# Designing a nanobody against a Parabacteroides WYL domain-containing protein

The target is a WYL domain-containing protein from Parabacteroides sp. TM07-1AC.

Target sequence: MYRLRSRQRSNRLHILLDAIDKGRTVCFNYTSYYAKEKTYNIEVIPCFVRLFEHRWYLICEYPDHSQIRVLALEQMENLIYRRADASSIP

Starting nanobody (VHH), numbered sequentially along the chain: QVQLQESGGGLVQPGGSLRLSCAASGFTVYTANMRWYRQAPGEEREFVAFIYAYEDSTNYADSVKGRFTISRDNGKNTLYLQMNSLKPEDTAVYFCVANVPGRLSSWGQGTQVTVSS

Predicted structure:
């Protein structure tokens, strides 16, 4: 169980770092501990990641908001790249 | 250093057109997620248009769909907003916004668009 959660965290970190490097947006479901609510299929522009008190956080922006958001990687589910058009990625 | 310089704003009559430009330096516009926002007096900033990095995919606020077109010229490293069928409700300061990989978004200083008789 612990090993599976660690591997899931490593996968999310890898996807986010790669998306940041390539300027890609990402989509995922997100559960807020505070609100005890789950938001589905949110799209964000990932800016950078930060380790704080042993948890990884994504500093990001929504495409249609001007506010910076800080989202915990452990609360993300089904993290994927946004589906790209036919254009090549260099 | 990332720099964004908007231009092309001005006074126009309802039904008119304007083309805003955003000249970029310090990064390549093709490699950044580029956006236009606007802010009318006393209101919060409002999303207008988005063009994805490395793609020609775009997204628009419902209030401007079919009237506004975001585009870029990679040879001139410039982002554009073509605004047609302008309405008084489009009156605002328009901001160019760039998300360069690994950074928070950078904002231009804005250009005023006024739609009035």
């Amino acid at each position: 169980m612990y090993r599976l959660r660690s591997r899931q965290r490593s996968n999310r970190l890898h996807i986010l770092l790669d998306a940041i490097d390539k300027g890609r947006t990402v989509c995922f479901n997100y559960t807020s501990y505070y609100a005890k609510e789950k938001t589905y299929n949110i799209e964000v522009i990932p800016c950078f990641v930060r380790l704080f008190e042993h948890r990884w956080y994504l500093i990001c922006e929504y495409p249609d908001h001007s506010q910076i958001r800080v989202l915990a990687l452990e609360q993300m589910e089904n993290l994927i790249y946004r589906r790209a058009d036919a254009s090549s990625i260099p | 250093q990332v720099q964004l310089q908007e231009s092309g704003g001005g006074l126009v009559q309802p039904g008119g057109s304007l083309r805003l430009s955003c000249a970029a330096s310090g990064f390549t516009v093709y490699t950044a997620n580029m956006r236009w926002y606007r802010q009318a007096p006393g209101e919060e900033r409002e999303f207008v248009a988005f063009i994805y990095a490395y793609e020609d995919s775009t997204n628009y606020a419902d209030s401007v769909k079919g009237r506004f077109t975001i585009s870029r010229d990679n040879g001139k490293n410039t982002l554009y907003l073509q605004m047609n069928s302008l309405k008084p409700e489009d009156t605002a300061v328009y901001f160019c916004v760039a998300n360069v990989p690994g950074r928070l978004s950078s904002w231009g200083q804005g250009t005023q668009v006024t739609v009035s008789s």

Every structure and binding effect described here is predicted by computation, not measured.

## Binder loops around the target's K22 and G23

The first candidate carries Y30R in the binder's CDR1, and predicted affinity stays about level with that of the starting design. Neither tyrosine nor arginine keeps up a contact with the target, so the new positive charge apparently has no partner. The starting design remains the incumbent, the best design so far, on which each candidate is built and against which it is judged.

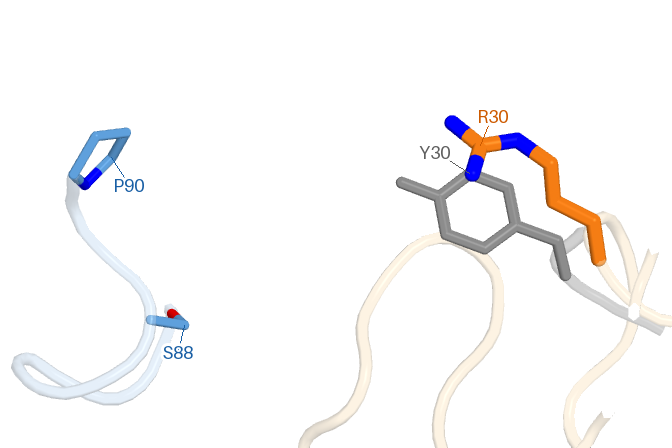
Y30R near target residues S88 and P90, with the old side chain in gray, the new one in orange and the target's residues in blue. The close-ups each come from a single predicted structure, whose polar contacts are dashed; some don't hold up in repeat predictions, and the text doesn't count them.

P101L, in CDR3, is predicted to impair binding severely and is discarded. The binder's proline rests against the target's G23, whereas the leucine variant cannot be placed on the target with confidence. Glycine has no side chain, so a compact ring can lie close to its backbone. Leucine probably asks for more room while also giving up proline's restraint on the loop.

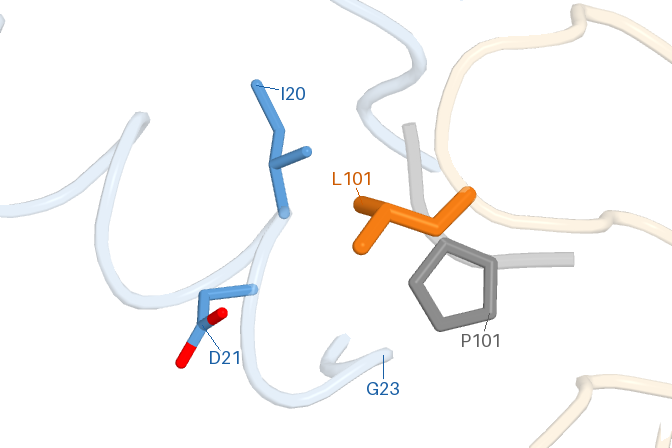
P101L overlaid on the incumbent's pose, with target residues I20, D21 and G23.

With L104P, also in CDR3, predicted affinity falls steeply. The incumbent's leucine lies against a hydrophobic patch formed by the target's C47, F48 and I68, and the proline variant has no reliable pose. Proline likely cannot reach across that patch, and its ring may also distort the loop. The binder keeps L104.

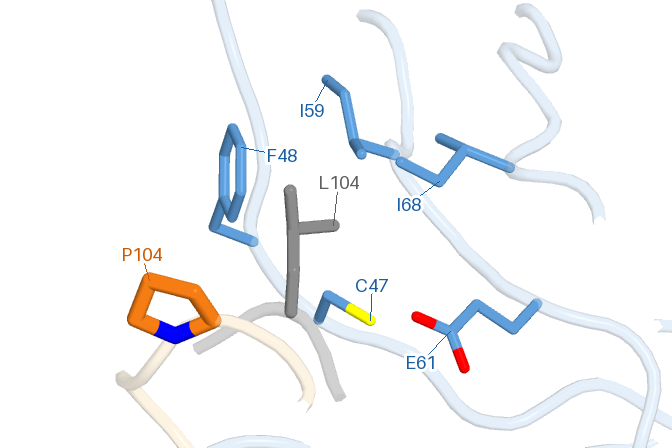
L104P overlaid on the incumbent's pose, with target residues C47, F48, I59, E61 and I68.

The CDR2 mutation Y54W leaves predicted binding essentially unchanged and is not adopted. Tyrosine leans on the target's K22, while tryptophan forms a hydrogen bond to that residue's backbone. One contact is traded for another, which suggests that a new hydrogen bond need not bring a net gain.

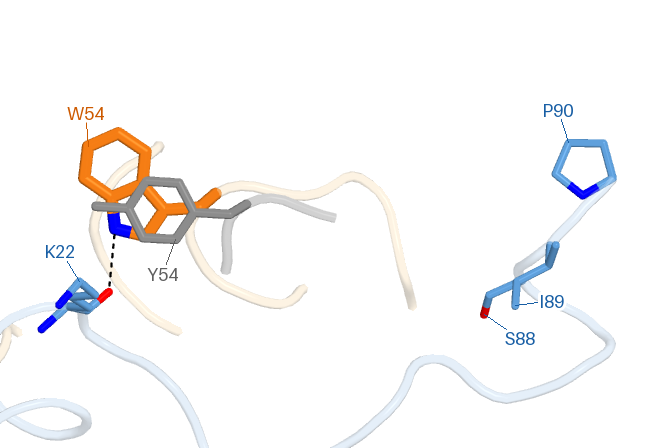
Y54W with target residues K22, S88, I89 and P90.

## The target's strands and R82

N99I, in CDR3, is predicted to weaken binding greatly, so it is dropped. The binder's asparagine sits against I45 on a target strand. Isoleucine might seem a natural partner for another isoleucine, yet no trustworthy pose emerges. Its branching close to the backbone may fit poorly, or the polar amide may be needed here; the original contact does not settle which.

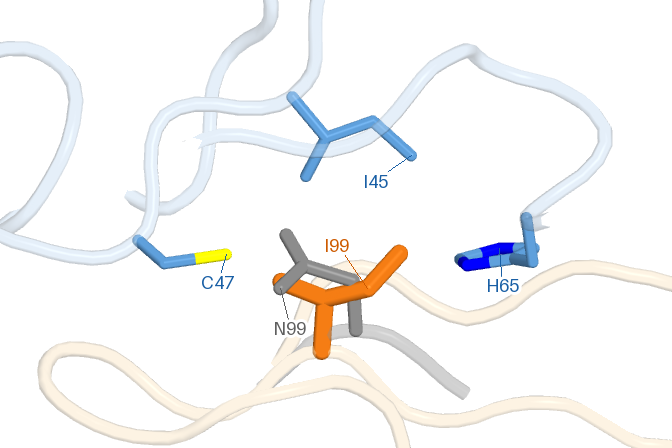
N99I with target residues I45, C47 and H65.

Predicted affinity drops sharply with E55Y in CDR2. The binder's glutamate makes a salt bridge with R82, in a target loop, and with tyrosine the arrangement of the complex becomes uncertain. A neutral aromatic ring cannot replace that charge pairing, which is the likeliest cause of the loss. E55 stays.

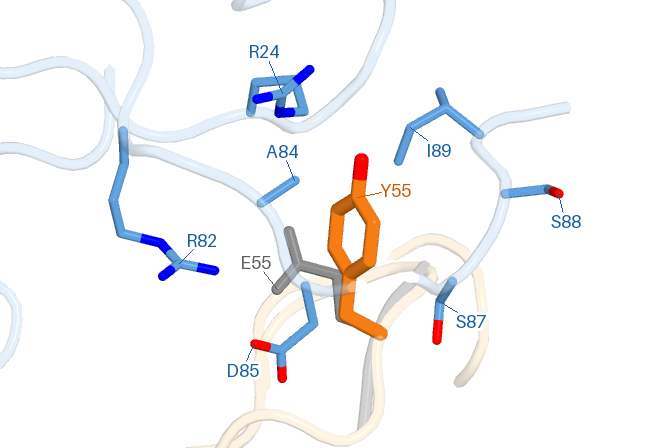
E55Y overlaid on the incumbent's pose, with target residues including R24, R82, A84 and D85.

Back in CDR1, Y30F makes no appreciable difference to predicted binding and is set aside. Phenylalanine, like the tyrosine it replaces, has no lasting contact with the target. Together with Y30R, this suggests that the interface is indifferent to the hydroxyl, and even to the ring, at this binder position.

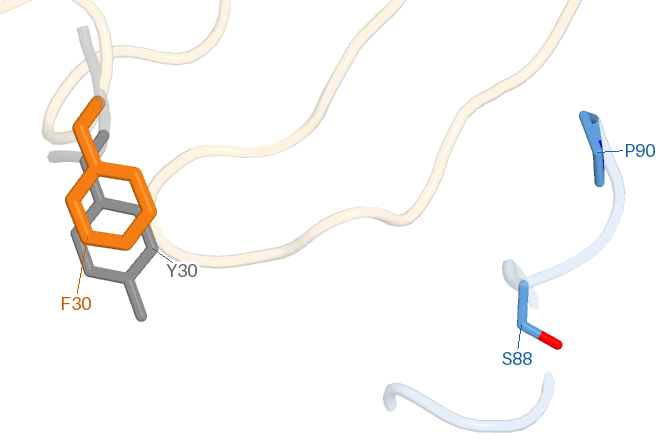
Y30F near target residues S88 and P90.

The CDR2 mutation Y52R is predicted to impair binding heavily and is rejected. The binder's tyrosine lies against the target's T25, E43 and R82 and forms a hydrogen bond to E43, whereas arginine yields no dependable pose. Arginine could in principle pair with E43, but it removes the ring and would bring a positive charge close to the target's R82. This site seems to suit a flat side chain with a polar tip.

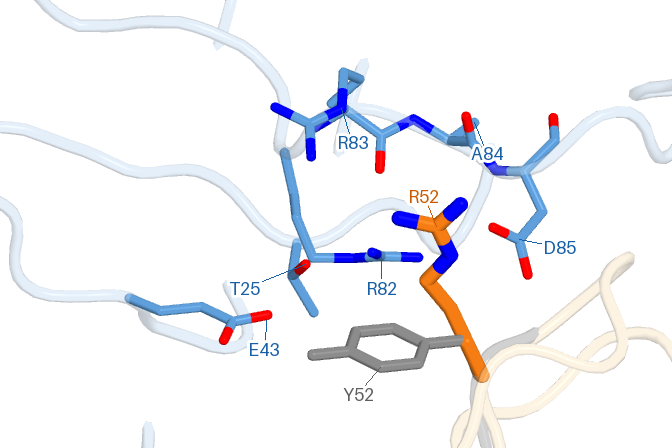
Y52R overlaid on the incumbent's pose, with target residues including T25, E43 and R82.

## The target's E61 and the loop that follows it

For F50H, in CDR2, predicted affinity holds roughly steady. Phenylalanine covers the target's I45 and P63, while the smaller, more polar histidine only grazes P63. New contacts appear elsewhere: the binder's R35 settles against the target's I45, its F47 against P63 and its A53 against G23. These may compensate for what is lost, but with no net gain the incumbent keeps F50.

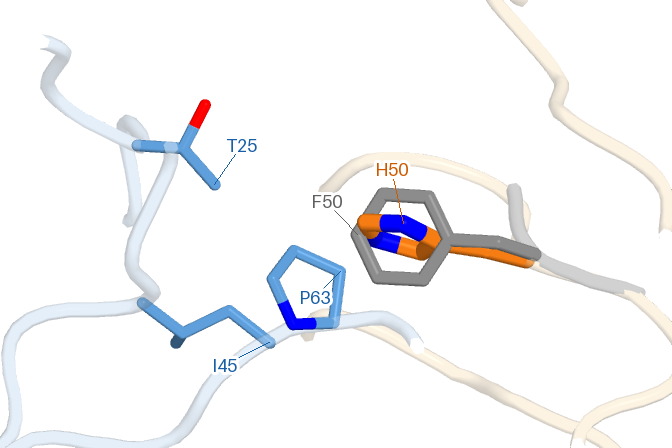
F50H with target residues T25, I45 and P63.

R35K, in CDR1, is predicted to leave binding much as it is and is not carried forward. The binder's arginine forms a salt bridge with the target's E61 and hydrogen bonds to the backbone of Y62 and P63. Lysine retains the bond to Y62 and rests on P63, but lacks the salt bridge. That particular ion pair therefore seems dispensable, at least when a long, positively charged side chain still reaches the target loop.

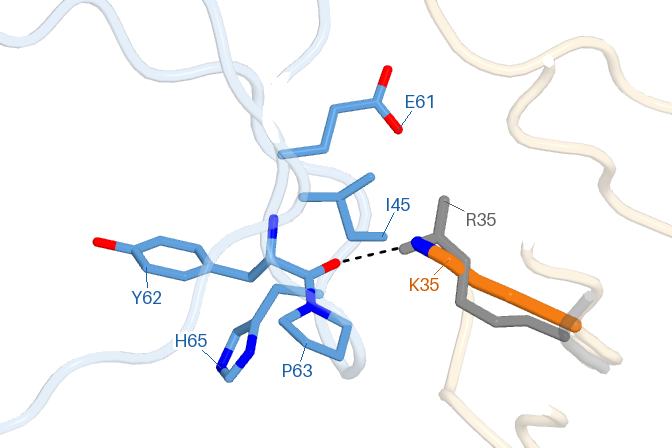
R35K with target residues I45, E61, Y62, P63 and H65.

In CDR3, R103W brings a large fall in predicted affinity and is discarded. The binder's arginine merely brushes the target's C47, yet the tryptophan variant has no convincing pose. So light a contact does not explain the result. An effect on the loop's shape or on its charge is possible.

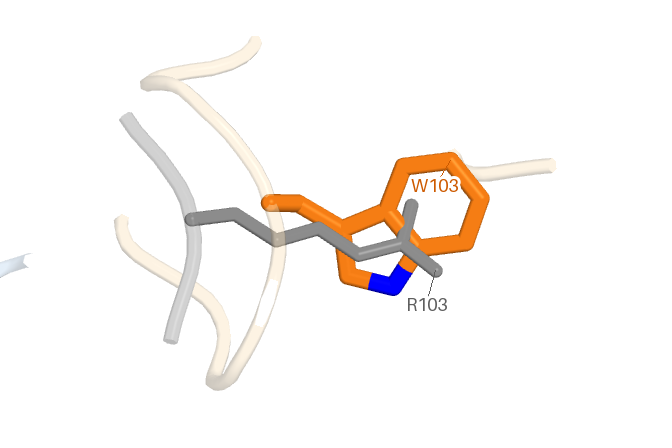
R103W overlaid on the incumbent's pose, with no target residue close enough to be drawn.

R35A is predicted to impair binding drastically, so the arginine stays. No pose can be assigned with confidence, and a methyl group could neither pair with the target's E61 nor donate hydrogen bonds to the backbone of Y62 and P63. Since lysine is tolerated without the salt bridge, the loss more plausibly reflects missing reach, positive charge and hydrogen bonding taken together.

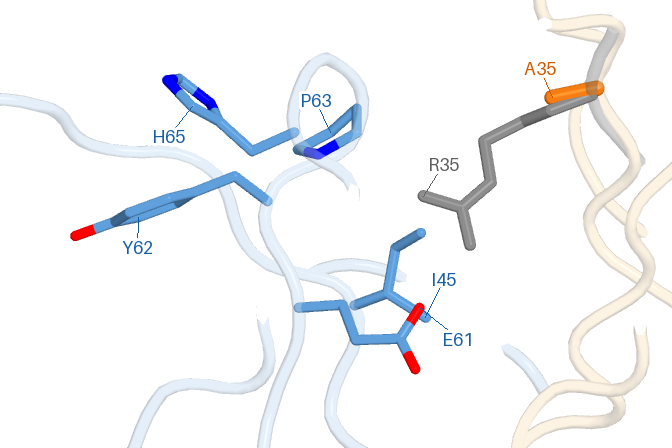
R35A overlaid on the incumbent's pose, with target residues I45, E61, Y62, P63 and H65.

## CDR3 and the target surface around I20 and C47

V100P, in CDR3, is predicted to improve binding, and this candidate becomes the incumbent. Neither valine nor proline makes a steady contact with the target, so contacts do not account for the gain. Proline restricts backbone rotation, and next to the binder's P101 it may hold the loop in a shape suited to the target. The candidates that follow carry P100.

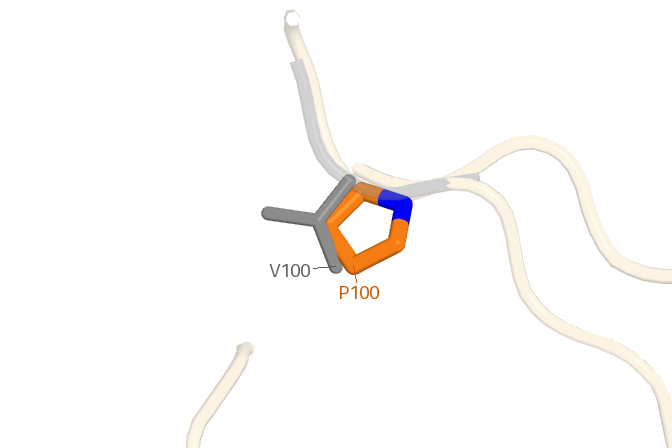
V100P, with no target residue close enough to be drawn.

Against the new incumbent, L104M produces no clear shift in predicted affinity, and leucine is retained. Methionine covers the same target residues as leucine: C47, F48 and I68. Read alongside L104P, this suggests that the patch accepts different hydrophobic side chains, provided they extend far enough and leave the binder's backbone undisturbed.

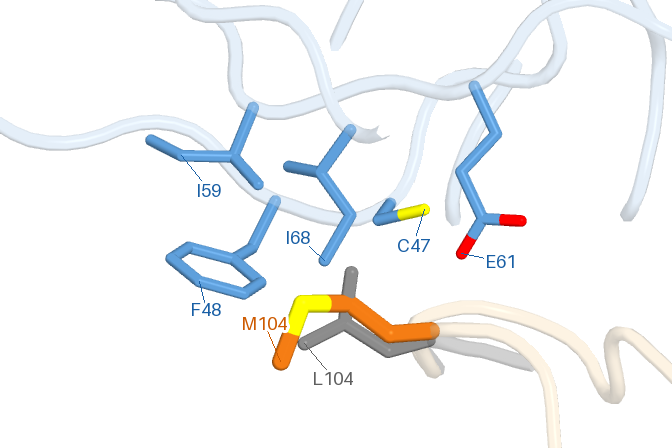
L104M with target residues C47, F48, I59, E61 and I68.

Predicted binding is also about the same with G102K, which is not kept. The binder's glycine makes a backbone-to-backbone hydrogen bond with I20, in a target helix. Lysine instead lies against the target's I20 and D21 and forms a salt bridge with D21. The added contacts may simply offset the lost backbone bond, and a surface salt bridge often gains little because both charges are already well solvated.

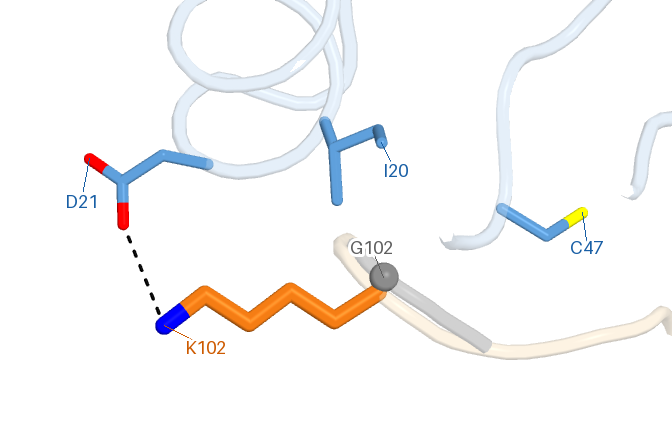
G102K with target residues I20, D21 and C47.

## CDR1 and CDR2 facing the target's loops

A53S, in CDR2, has little effect on predicted affinity, so the incumbent is unchanged. Alanine only skims the target's G23, whereas serine's hydroxyl can bond to the backbone there, and a hydrogen bond does form. The hydroxyl presumably gives up a comparable bond to water in the process, leaving little net benefit.

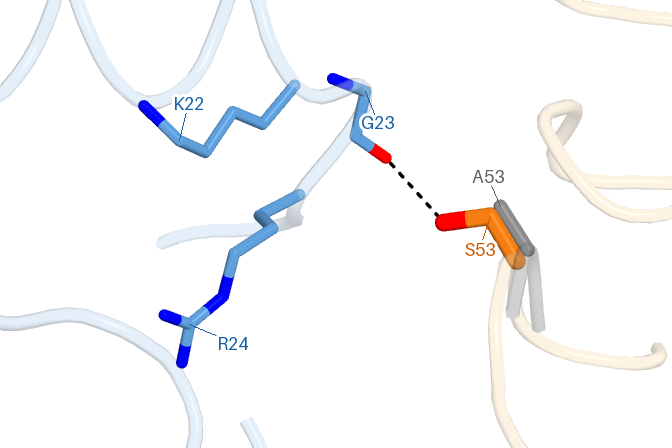
A53S with target residues K22, G23 and R24.

R35V sends predicted affinity far below the incumbent's and is rejected. In this background the binder's arginine pairs with the target's E61, forms hydrogen bonds to the backbone of Y62 and H65, and rests on P63. Valine, like alanine, leaves the pose unresolved. A little more hydrophobic bulk apparently cannot substitute for the long, charged side chain that arginine and lysine both provide.

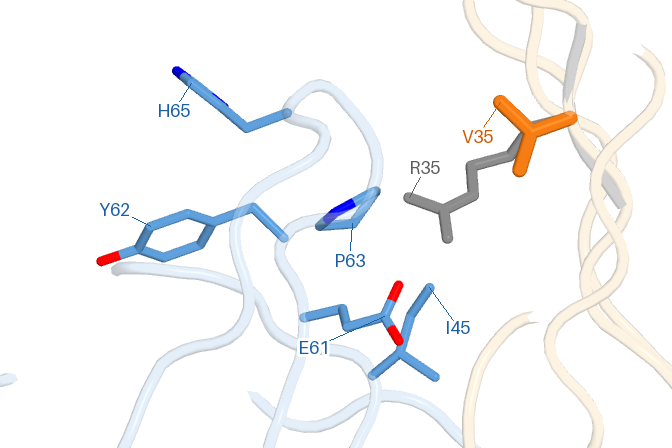
R35V overlaid on the incumbent's pose, with target residues I45, E61, Y62, P63 and H65.

Y54G, in CDR2, is predicted to improve binding, and the candidate takes over as incumbent. In the V100P background the binder's tyrosine has only a glancing contact with the target's K22, and glycine has no persistent contact at all. The gain thus has no direct explanation in the contacts. Because tryptophan was neutral here, a large ring seems tolerated but of little use, while glycine may let CDR2 turn more comfortably.

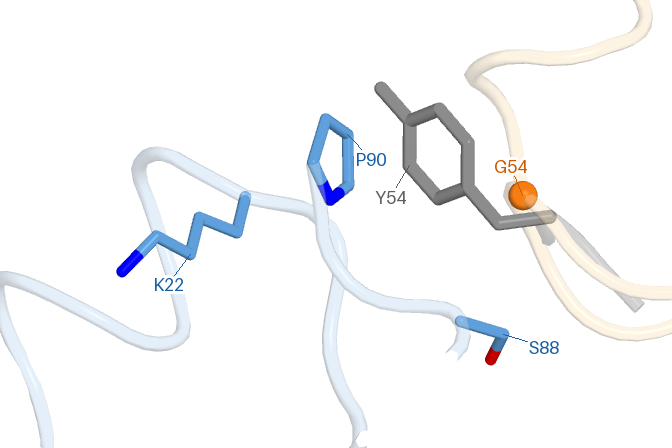
Y54G with target residues K22, S88 and P90.

## The resulting complex

The best design overall is V100P + Y54G. Its predicted binding is far better than that of the starting design, and its modelled interface is moderately confident. Neither new residue makes a steady contact with the target, so both may act through loop conformation.

Final sequence: QVQLQESGGGLVQPGGSLRLSCAASGFTVYTANMRWYRQAPGEEREFVAFIYAGEDSTNYADSVKGRFTISRDNGKNTLYLQMNSLKPEDTAVYFCVANPPGRLSSWGQGTQVTVSS

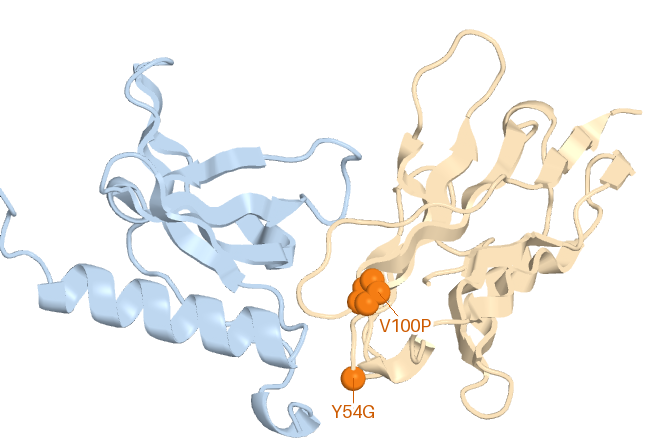
The whole final complex, with the target in pale blue, the binder in pale orange and the side chains that differ from the start as orange spheres.

## What this target wants from a binder

Around the target's E61 and the loop from Y62 to S66, the predictions favor a long, positively charged hydrogen-bond donor at binder position 35, either arginine or lysine. In the final model the binder's S105 and N99 also form hydrogen bonds to E61, and N99 lies against the target's I45. The binder's framework residues Y37, F47 and W107 line the target loop, although none of them is tested by mutation.

Toward the target's T25, E43 and R82, the predictions favor the binder's Y52 for its ring and hydroxyl, and E55 for its negative charge. The target's C47, F48 and I68 call for a hydrophobic side chain such as leucine or methionine at binder position 104. The target's G23 is met by the binder's compact P101 and by a hydrogen bond from the untested N33. Over the target's I45 and P63, binder position 50 accepts phenylalanine or histidine.

Proline at binder position 100 and glycine at 54 improve predicted binding without steady contacts. By contrast, the substitutions at 30 and the extra polar contacts from W54, S53 and K102 bring no clear predicted gain. The predictions argue against short nonpolar residues at binder position 35, arginine at 52 and tyrosine at 55. In CDR3 they disfavor isoleucine at 99, leucine at 101, tryptophan at 103 and proline at 104.